# Recognition of a Capnocytophaga winged helix-turn-helix protein by an antibody Fv

Target, a winged helix-turn-helix domain-containing protein from Capnocytophaga (possibly a single domain): MFLKSILRKDLEQDPQKNLTATQEKILAAIQAKPEITQKELAQFIGITLDGIKYHIKNMNKLGIIKHKDSTKSGKWIIIK

Starting Fv, numbered sequentially along each chain: VH: EVQLVESGGGLVQPGGSLRLSCAASGYTISDLWIHWVRQAPGKGLEWIGGIFPKFGATIFSPKFKGRFTISADTSKNTAYLQMNSLRAEDTAVYYCARQGFSGGFDYWGQGTLVTVSS VL: DIQMTQSPSSLSASVGDRVTITCRASSSVESEFFHWYQQKPGKAPKLLIYSASKLQSGVPSRFSGSRSGTDFTLTISSLQPEDFATYYCQQHASYPTFGQGTKVEIK

The predicted pose of the binder on its target:
């Protein structure tokens, strides 16, 4: 049920990260579902897959998140 | 050929209840948001709420909290809008719409009319 | 909540005219959460432009969209008979909200 409290409304995020509204939504979704795929993120957030890829690349470059690959499943890790 | 078809509209008395259906074909509803949007006669579009069936997530306009609920049956590829405690101001055409891969509502049903009158 | 205010509420124009419709958001909306719809009488709305400026498949190139700050603009470069309709803007950066609509009528 945590996902429904996040979707389509303003999310409270750590302001020290100085994130865009889109990036705050991405973090909230990853926190709620660390195994979420980029395609699922795009569909859930409601923007294009290319838009998600752009934001993920920027967030990774800033050291905010990373993706831990495995042979069974990958998941996102939020870096504090 | 994605298609959405609303049904279940009709005449209902104030205080009554009605369940609308949105039958989807040409895609699997669990993969994308489905939204309900209404339009009172001669008025603009008003978003009611939506469901993302894959995650079991629902959202609602604060205006409709407590009276309307949204559900889906993925085995029937169908979403539902349950409306309770209906009032005259709920008279409108009710649309369901798919939120597509662009983020826009790219397919809409033709709408179903709900009339709330004594 | 983010309110979307369209202007004008209605306009009259002739075939061939350049038409501009503005939608102002009450707070910042990223382009990726902003869309335009066209609705003809008795029909469901049709997605016209997504992400502020990108044409939906099948939409003629005379339609274009742009953003400047909180102002979003829909332009029809040369109005055609089939373009007489009501146009709605929409955001979903927060709860989805639509503008009140702009009716484009034949002069």
């Amino acid at each position: 049920m945590f996902l429904k409290s996040i979707l389509r409304k303003d999310l409270e995020q750590d302001p020290q990260k100085n994130l865009t509204a889109t990036q705050e939504k991405i973090l909230a979704a990853i926190q709620a579902k660390p195994e979420i795929t980029q395609k699922e993120l795009a569909q859930f957030i409601g923007i294009t897959l290319d838009g998600i890829k752009y934001h993920i690349k920027n967030m990774n470059k800033l050291g905010i998140i990373k993706h831990k690959d495995s042979t069974k499943s990958g998941k996102w890790i939020i870096i504090k | 050929e994605v298609q959405l078809v609303e049904s279940g509209g009709g005449l209902v008395q104030p205080g009554g209840s009605l369940r609308l259906s949105c039958a989807a074909s040409g895609y699997t509803i669990s993969d994308l948001w489905i939204h309900w949007v209404r339009q009172a006669p001669g008025k603009g579009l008003e978003w009611i709420g939506g469901i993302f069936p894959k995650f079991g997530a629902t959202i609602f306009s604060p205006k409709f909290k407590g009276r309307f609920t949204i559900s889906a049956d993925t085995s029937k590829n169908t979403a539902y809008l349950q409306m309770n405690s209906l009032r005259a101001e709920d008279t409108a055409v009710y649309y369901c719409a798919r939120q597509g891969f662009s983020g826009g509502f790219d397919y809409w049903g033709q709408g179903t009319l709900v009339t709330v009158s004594s | 909540d983010i309110q979307m205010t369209q202007s004008p509420s209605s306009l009259s124009a002739s075939v061939g005219d350049r038409v501009t419709i503005t939608c102002r958001a009450s707070s910042s909306v990223e382009s990726e959460f902003f869309h335009w719809y066209q609705q003809k009488p008795g029909k469901a709305p049709k997605l016209l432009i997504y992400s502020a400026s990108k044409l939906q498949s099948g939409v003629p190139s005379r339609f274009s969209g742009s953003r400047s700050g909180t102002d979003f603009t829909l332009t029809i470069s040369s109005l055609q008979p089939e373009d007489f309709a009501t146009y709605y803007c929409q955001q979903h950066a927060s709860y989805p909200t639509f503008g009140q609509g702009t009716k484009v009528e034949i002069k």

Every structure and outcome here is a computed prediction, and none has been measured in a laboratory.

## Step 1: heavy-chain A57Q + light-chain H92N

This pair is predicted to be deleterious, so the starting design remains the running best. Heavy-chain Gln57 rests against target Phe44, which the shorter alanine only grazes. Light-chain His92, however, lies against target Gly46 and hydrogen-bonds to its backbone, whereas Asn92 merely brushes target Pro34. The antibody also docks differently, making the loss hard to assign to either substitution.

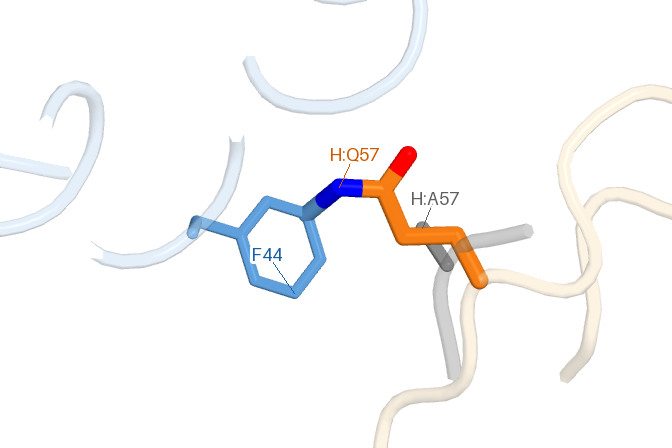
Heavy-chain A57Q beside target Phe44, with the old binder laid onto the new pose; the old side chain is gray, the new one orange and target residues blue. These views use one predicted model apiece and draw its polar contacts as dashes; the text follows the consensus of the predictions, so the two can differ.

## Step 2: heavy-chain F55Y + A57D + G103Q

Predicted affinity decreases sharply, and no reliable binding mode emerges. In the running best, heavy-chain Phe55 of CDR-H2 sits among target Leu3, Lys33, Ile36, Glu40 and Phe44. A tyrosine hydroxyl may fit poorly there, and Asp57 would bring a charge near the target's Phe44 ring. Heavy-chain Gly103 skims target Gly46 and Ile47, where there may be little room for a side chain.

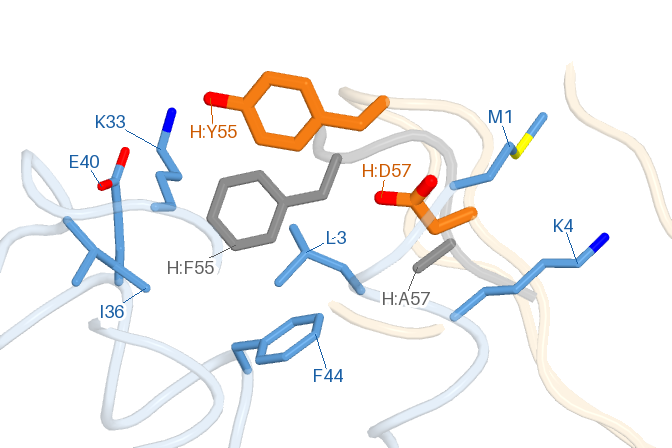
Heavy-chain F55Y + A57D laid onto the earlier pose, with target Leu3, Lys33, Ile36, Glu40 and Phe44.

## Step 3: light-chain E30D + H92N

The predicted effect is positive, and this becomes the running best. In CDR-L1, Glu30 makes only glancing contact with target Thr20 and Thr22. Aspartate, one methylene shorter, hydrogen-bonds to Thr22, and nearby light-chain Glu32 gains packing against target His55. Asn92 again gives up the hydrogen bond to target Gly46, so that bond appears dispensable. The better-placed carboxylate is a plausible source of the gain, though it is not tested alone.

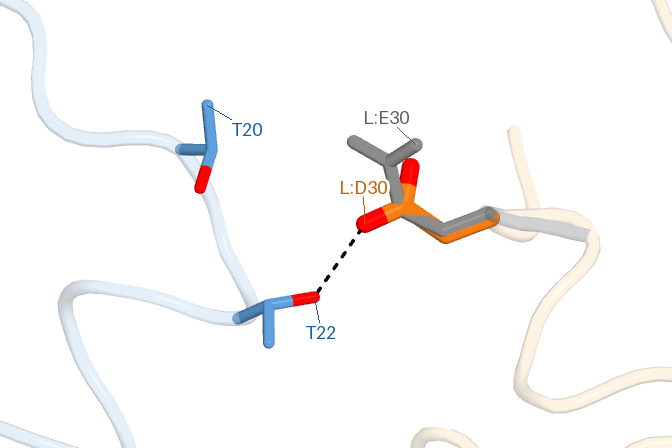
Light-chain E30D beside target Thr20 and Thr22.

## Step 4: heavy-chain F101D + S102N + light-chain Y95P

Together these substitutions are predicted to be beneficial, and all join the running best. In CDR-H3, Phe101 leans on target Gln43, while Asp101 only skims Gln43, Ile47 and Thr48. Heavy-chain position 102 stays marginal, near target Thr48, and light-chain position 95 has no lasting contact as tyrosine or proline. The contacts do not explain the gain, though proline might help by stiffening CDR-L3.

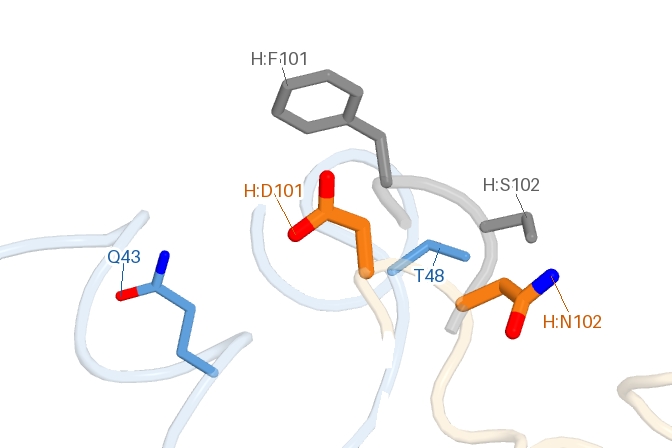
Heavy-chain F101D + S102N beside target Gln43 and Thr48.

## Step 5: heavy-chain A57Q + light-chain F33L

The pair is predicted to be very harmful and is discarded. Light-chain Phe33 spreads across target Thr22, Lys25, Ile45 and Ile47, and leucine only just reaches them, suggesting that this surface needs a broad ring. The backbone hydrogen bond to target Lys25 passes from light-chain Ala93 to Asn92. Heavy-chain Gln57 meets target Phe44, and light-chain Asp30 and Glu32 gain contacts with target Thr22, but these do not compensate.

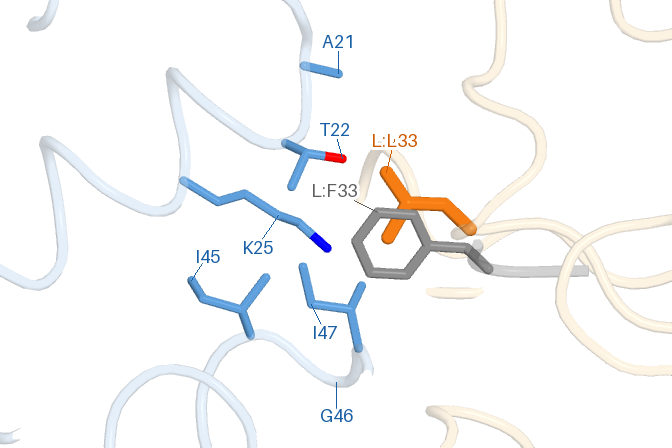
Light-chain F33L among target Ala21, Thr22, Lys25, Ile45, Gly46 and Ile47.

## Step 6: heavy-chain A57Q + light-chain F33L + A93S

Predicted affinity decreases against the running best, though less steeply than in step 5. Light-chain Leu33 holds on to target Ile47 but gives up the rest of the phenylalanine's footprint, and Ser93 loses the backbone hydrogen bond to target Lys25. Heavy-chain Gln57 again lies against target Phe44, and light-chain Asp30 bonds to the backbone of target Thr22. The missing ring remains a likely liability.

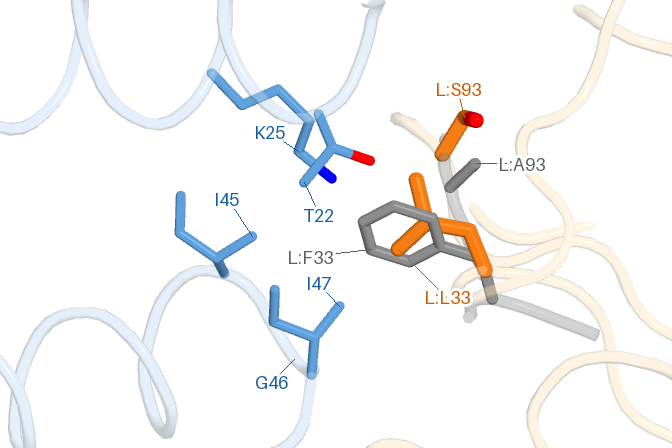
Light-chain F33L + A93S near target Thr22, Lys25, Ile45, Gly46 and Ile47.

## Step 7: heavy-chain L32H + F52W + G56D

This combination is predicted to be strongly deleterious and yields no trustworthy complex. Heavy-chain Leu32 and Phe52 both press on target Gln43, and Phe52 also meets Phe44. Tryptophan may be too bulky for this stretch of helix, and histidine is more polar than the leucine it replaces. Heavy-chain Gly56 has no persistent target contact, but its flexibility could matter to the shape of CDR-H2.

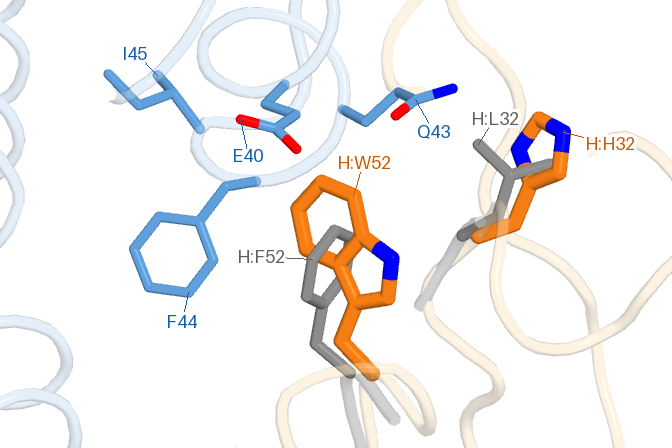
Heavy-chain F52W + L32H laid onto the earlier pose, with target Glu40, Gln43, Phe44 and Ile45.

## Step 8: heavy-chain A57Q + light-chain A93S

The predicted effect is strongly negative, leaving the step 4 design as the running best. Heavy-chain Gln57 turns alanine's faint contact with target Leu7 and Phe44 into closer packing against Phe44, and light-chain Ser93 keeps the backbone hydrogen bond to target Lys25. Nothing here accounts for the loss. Step 6 includes both substitutions yet suffers less, a warning that effects need not add up.

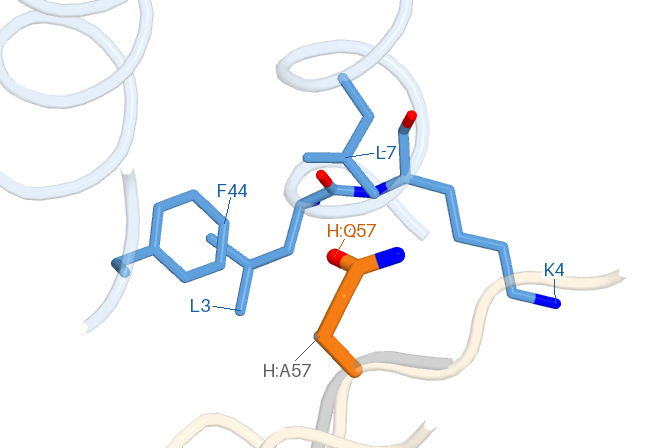
Heavy-chain A57Q near target Leu3, Lys4, Leu7 and Phe44.

## Step 9: heavy-chain F52M + F55H + I59L

Predicted affinity falls steeply, and the antibody's placement becomes uncertain. Both CDR-H2 phenylalanines that meet target Phe44 are removed: methionine is greasy but lacks a flat face, and histidine is smaller and more polar. Heavy-chain Ile59, which rests on target Leu7, also changes its branching. Loss of the aromatic packing is the likeliest explanation.

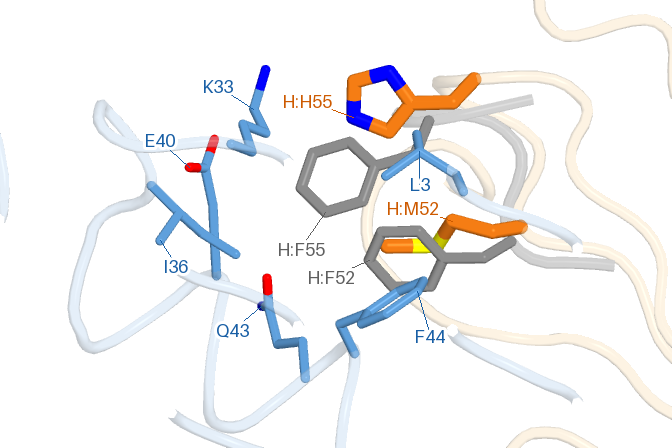
Heavy-chain F55H + F52M laid onto the earlier pose, with target Leu3, Lys33, Ile36, Glu40, Gln43 and Phe44.

## Step 10: heavy-chain L32E + F52K + light-chain A93V

These substitutions are predicted to be highly harmful, with no dependable docking. Charged groups replace the nonpolar heavy-chain side chains that cover target Gln43 and Phe44, and burying them would carry a desolvation cost. Light-chain Val93 adds a branch where the backbone bonds to target Lys25, but its share of the loss is unknown.

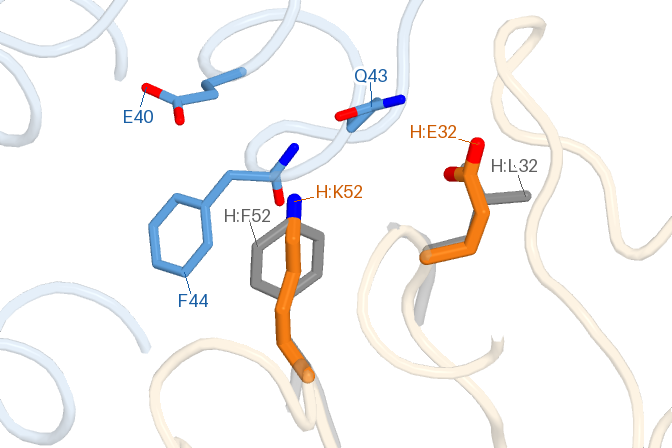
Heavy-chain F52K + L32E laid onto the earlier pose, with target Glu40, Gln43 and Phe44.

## Step 11: heavy-chain F52L + F55Y + light-chain F33P

A large negative effect is predicted, and the complex has no well-defined arrangement. The heavy chain loses a ring beside target Phe44 and gains a hydroxyl on the one beside Ile36. Light-chain Pro33 is too small to cover target Ile45 and Ile47 as phenylalanine does, and may distort CDR-L1. Both halves of the interface are probably disturbed.

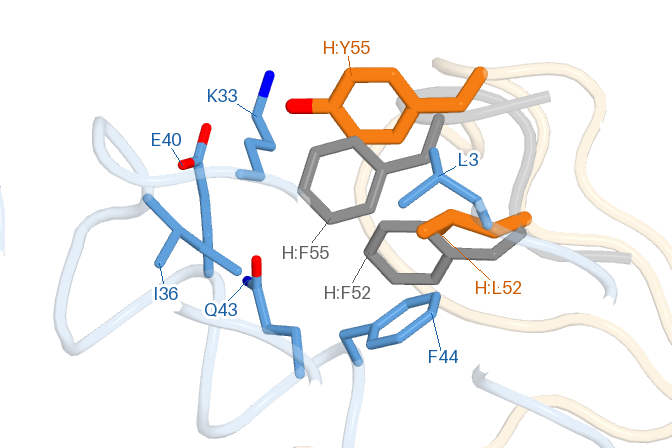
Heavy-chain F55Y + F52L laid onto the earlier pose, with target Leu3, Lys33, Ile36, Glu40, Gln43 and Phe44.

## Step 12: heavy-chain W33M + F52Y

The pair is predicted to be severely deleterious, and no convincing binding mode remains. Heavy-chain Trp33 of CDR-H1 lies against target Leu7 and Phe44 and hydrogen-bonds to the Phe44 backbone. Methionine offers neither the broad ring nor the indole NH donor. Heavy-chain Tyr52 keeps its ring, but may place a hydroxyl where it has no partner.

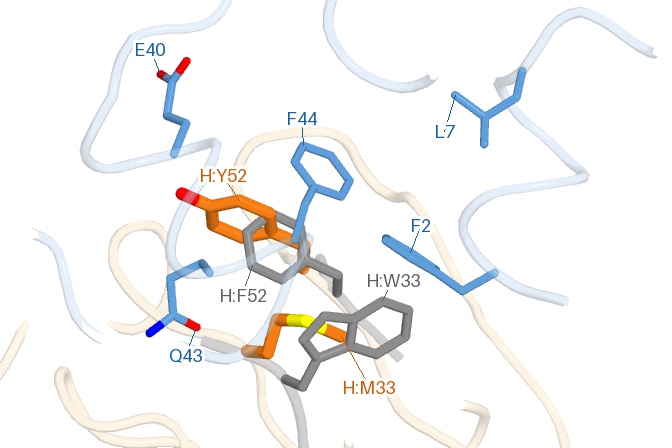
Heavy-chain F52Y + W33M with target Phe2, Leu7, Glu40, Gln43 and Phe44.

## Step 13: heavy-chain K54Y + F55D

Predicted affinity decreases greatly, and the docking is unresolved. Heavy-chain Lys54 lies along target Glu40, with which it forms a salt bridge in the starting design. The substitutions remove that positive charge and put a negative one at position 55, also beside Glu40. Repulsion and lost packing against target Ile36 and Phe44 could both contribute.

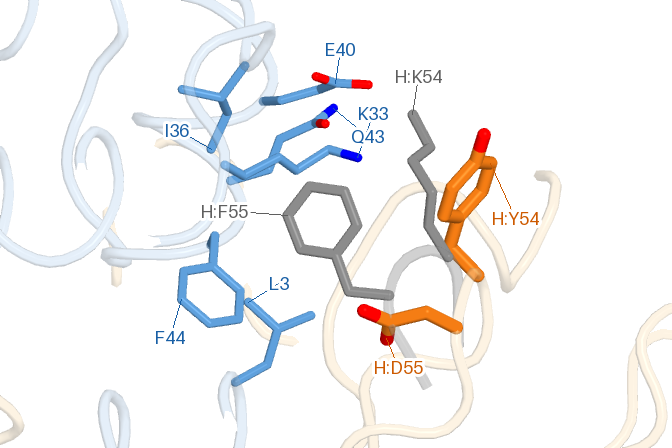
Heavy-chain F55D + K54Y laid onto the earlier pose, with target Leu3, Lys33, Ile36, Glu40, Gln43 and Phe44.

## Step 14: heavy-chain A57Q + T58I + light-chain A93F

This set is predicted to be helpful and becomes the running best. Light-chain Phe93 keeps the backbone hydrogen bond to target Lys25 and adds a ring against Ala21 and Lys25, whose aliphatic stem suits aromatic packing. Heavy-chain Gln57 meets target Phe44, while Ile58 loses threonine's faint contacts with target Lys4 and Leu7. Light-chain Glu32 gives up its hydrogen bond to target Thr22.

Because A57Q also appears in designs that fare worse, the new ring is an attractive explanation, although T58I may contribute indirectly.

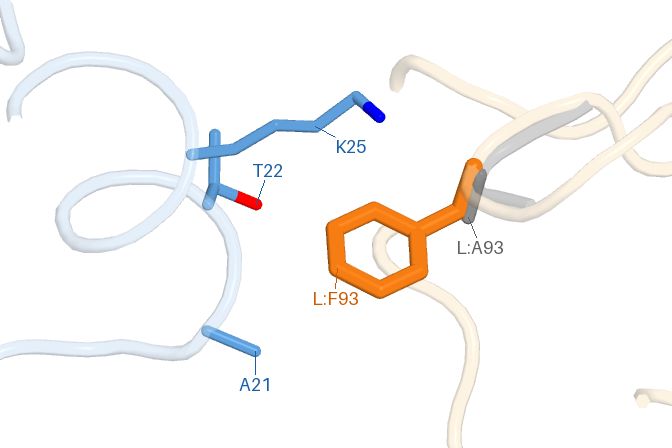
Light-chain A93F beside target Ala21, Thr22 and Lys25.

## Step 15: heavy-chain W33Y + light-chain D30N

The predicted effect is large and negative, with no secure placement of the antibody. Tyrosine is aromatic, but its different geometry may not reproduce heavy-chain Trp33's packing and hydrogen bond at target Phe44. Light-chain Asn30 lacks aspartate's charge and may be a weaker partner for target Thr22. Even conservative substitutions can be costly at such contacts.

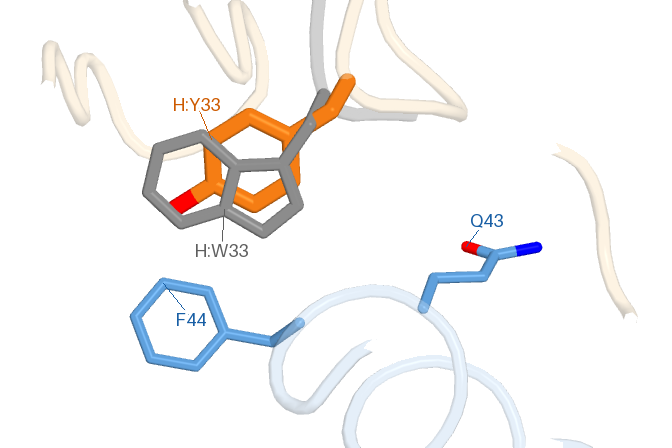
Heavy-chain W33Y beside target Gln43 and Phe44.

## Step 16: heavy-chain Q99I + N102S + light-chain N92T

These changes are predicted to be very harmful and leave the binding mode in doubt. All the original residues only graze target Gly46, with heavy-chain Asn102 also near target Thr48, so lost contacts explain little. The β-branched isoleucine and threonine may instead disturb the antibody's CDR3 loops.

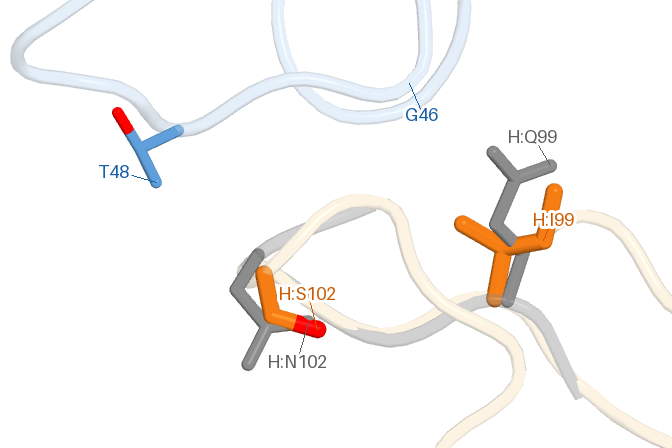
Heavy-chain Q99I + N102S laid onto the earlier pose, with target Gly46 and Thr48.

## Step 17: heavy-chain D31P + F52L

Predicted affinity drops substantially. Heavy-chain Pro31 brushes target Gln43 much as aspartate does, while Leu52 keeps contact with target Phe44 but loses Gln43. The antibody shifts, and heavy-chain Trp33 no longer lies against Phe44. The Phe52 ring may help seat its neighbors, though proline could also reshape CDR-H1.

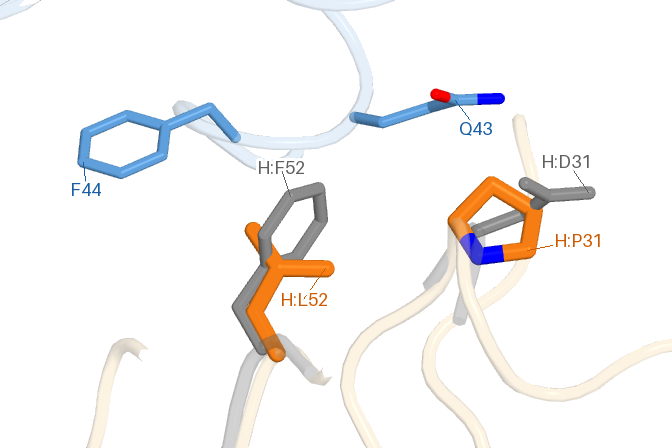
Heavy-chain F52L + D31P beside target Gln43 and Phe44.

## Step 18: heavy-chain N102S + light-chain D30L

The pair is predicted to be strongly deleterious, and no credible complex forms. Light-chain Leu30 cannot make aspartate's side-chain hydrogen bond to target Thr22. Heavy-chain Asn102 only skims target Gly46 and Thr48, but N102S also features in step 16, so it cannot be assumed harmless.

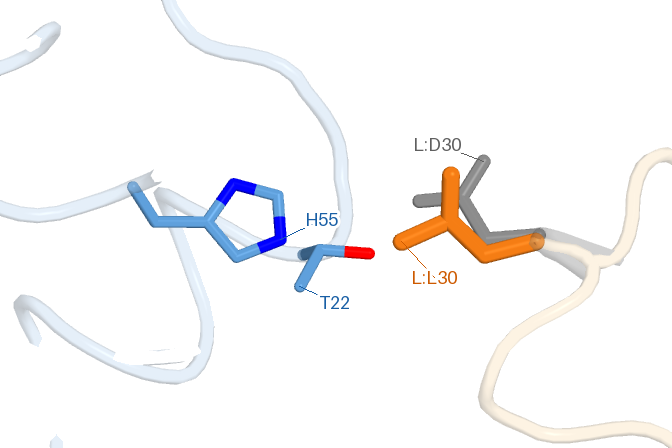
Light-chain D30L laid onto the earlier pose, with target Thr22 and His55.

## The resulting design

The step 14 design is the best overall, with a confidently modelled interface and far higher predicted affinity than the start. It carries heavy-chain A57Q + T58I + F101D + S102N and light-chain E30D + H92N + A93F + Y95P.

Final Fv: VH: EVQLVESGGGLVQPGGSLRLSCAASGYTISDLWIHWVRQAPGKGLEWIGGIFPKFGQIIFSPKFKGRFTISADTSKNTAYLQMNSLRAEDTAVYYCARQGDNGGFDYWGQGTLVTVSS VL: DIQMTQSPSSLSASVGDRVTITCRASSSVDSEFFHWYQQKPGKAPKLLIYSASKLQSGVPSRFSGSRSGTDFTLTISSLQPEDFATYYCQQNFSPPTFGQGTKVEIK

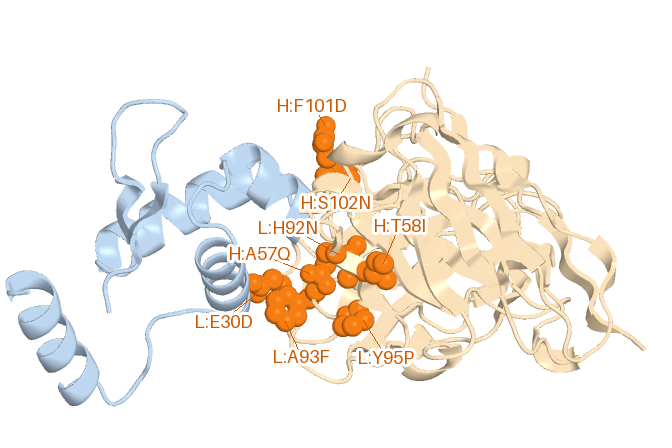
The whole final complex, with the target pale blue, the binder pale orange and side chains that differ from the start as orange spheres.

## What this target wants from a binder

The predictions favor an aromatic cluster around target Phe44: heavy-chain Trp33, which also hydrogen-bonds to its backbone, Phe52, which extends to target Gln43, and Phe55, which reaches target Lys33, Ile36 and Glu40. Around this core, heavy-chain Leu32 covers Gln43, Gln57 adds packing against Phe44, and Lys54 supplies a positive partner for Glu40.

On the light chain, they favor Phe33 over target Thr22, Ile45 and Ile47, and Phe93 against target Ala21 and Lys25 with its backbone hydrogen bond intact. Acidic side chains serve the polar contacts, with the short Asp30 bonding to target Thr22 and Glu32 to target His55.

The predictions argue against shrinking or reshaping the core rings, adding hydroxyls or charges to them, and removing the carboxylate of light-chain Asp30. They also counsel care with lightly contacting CDR3 residues. Because every substitution is tested in company, these preferences are better supported as a pattern than at any single position.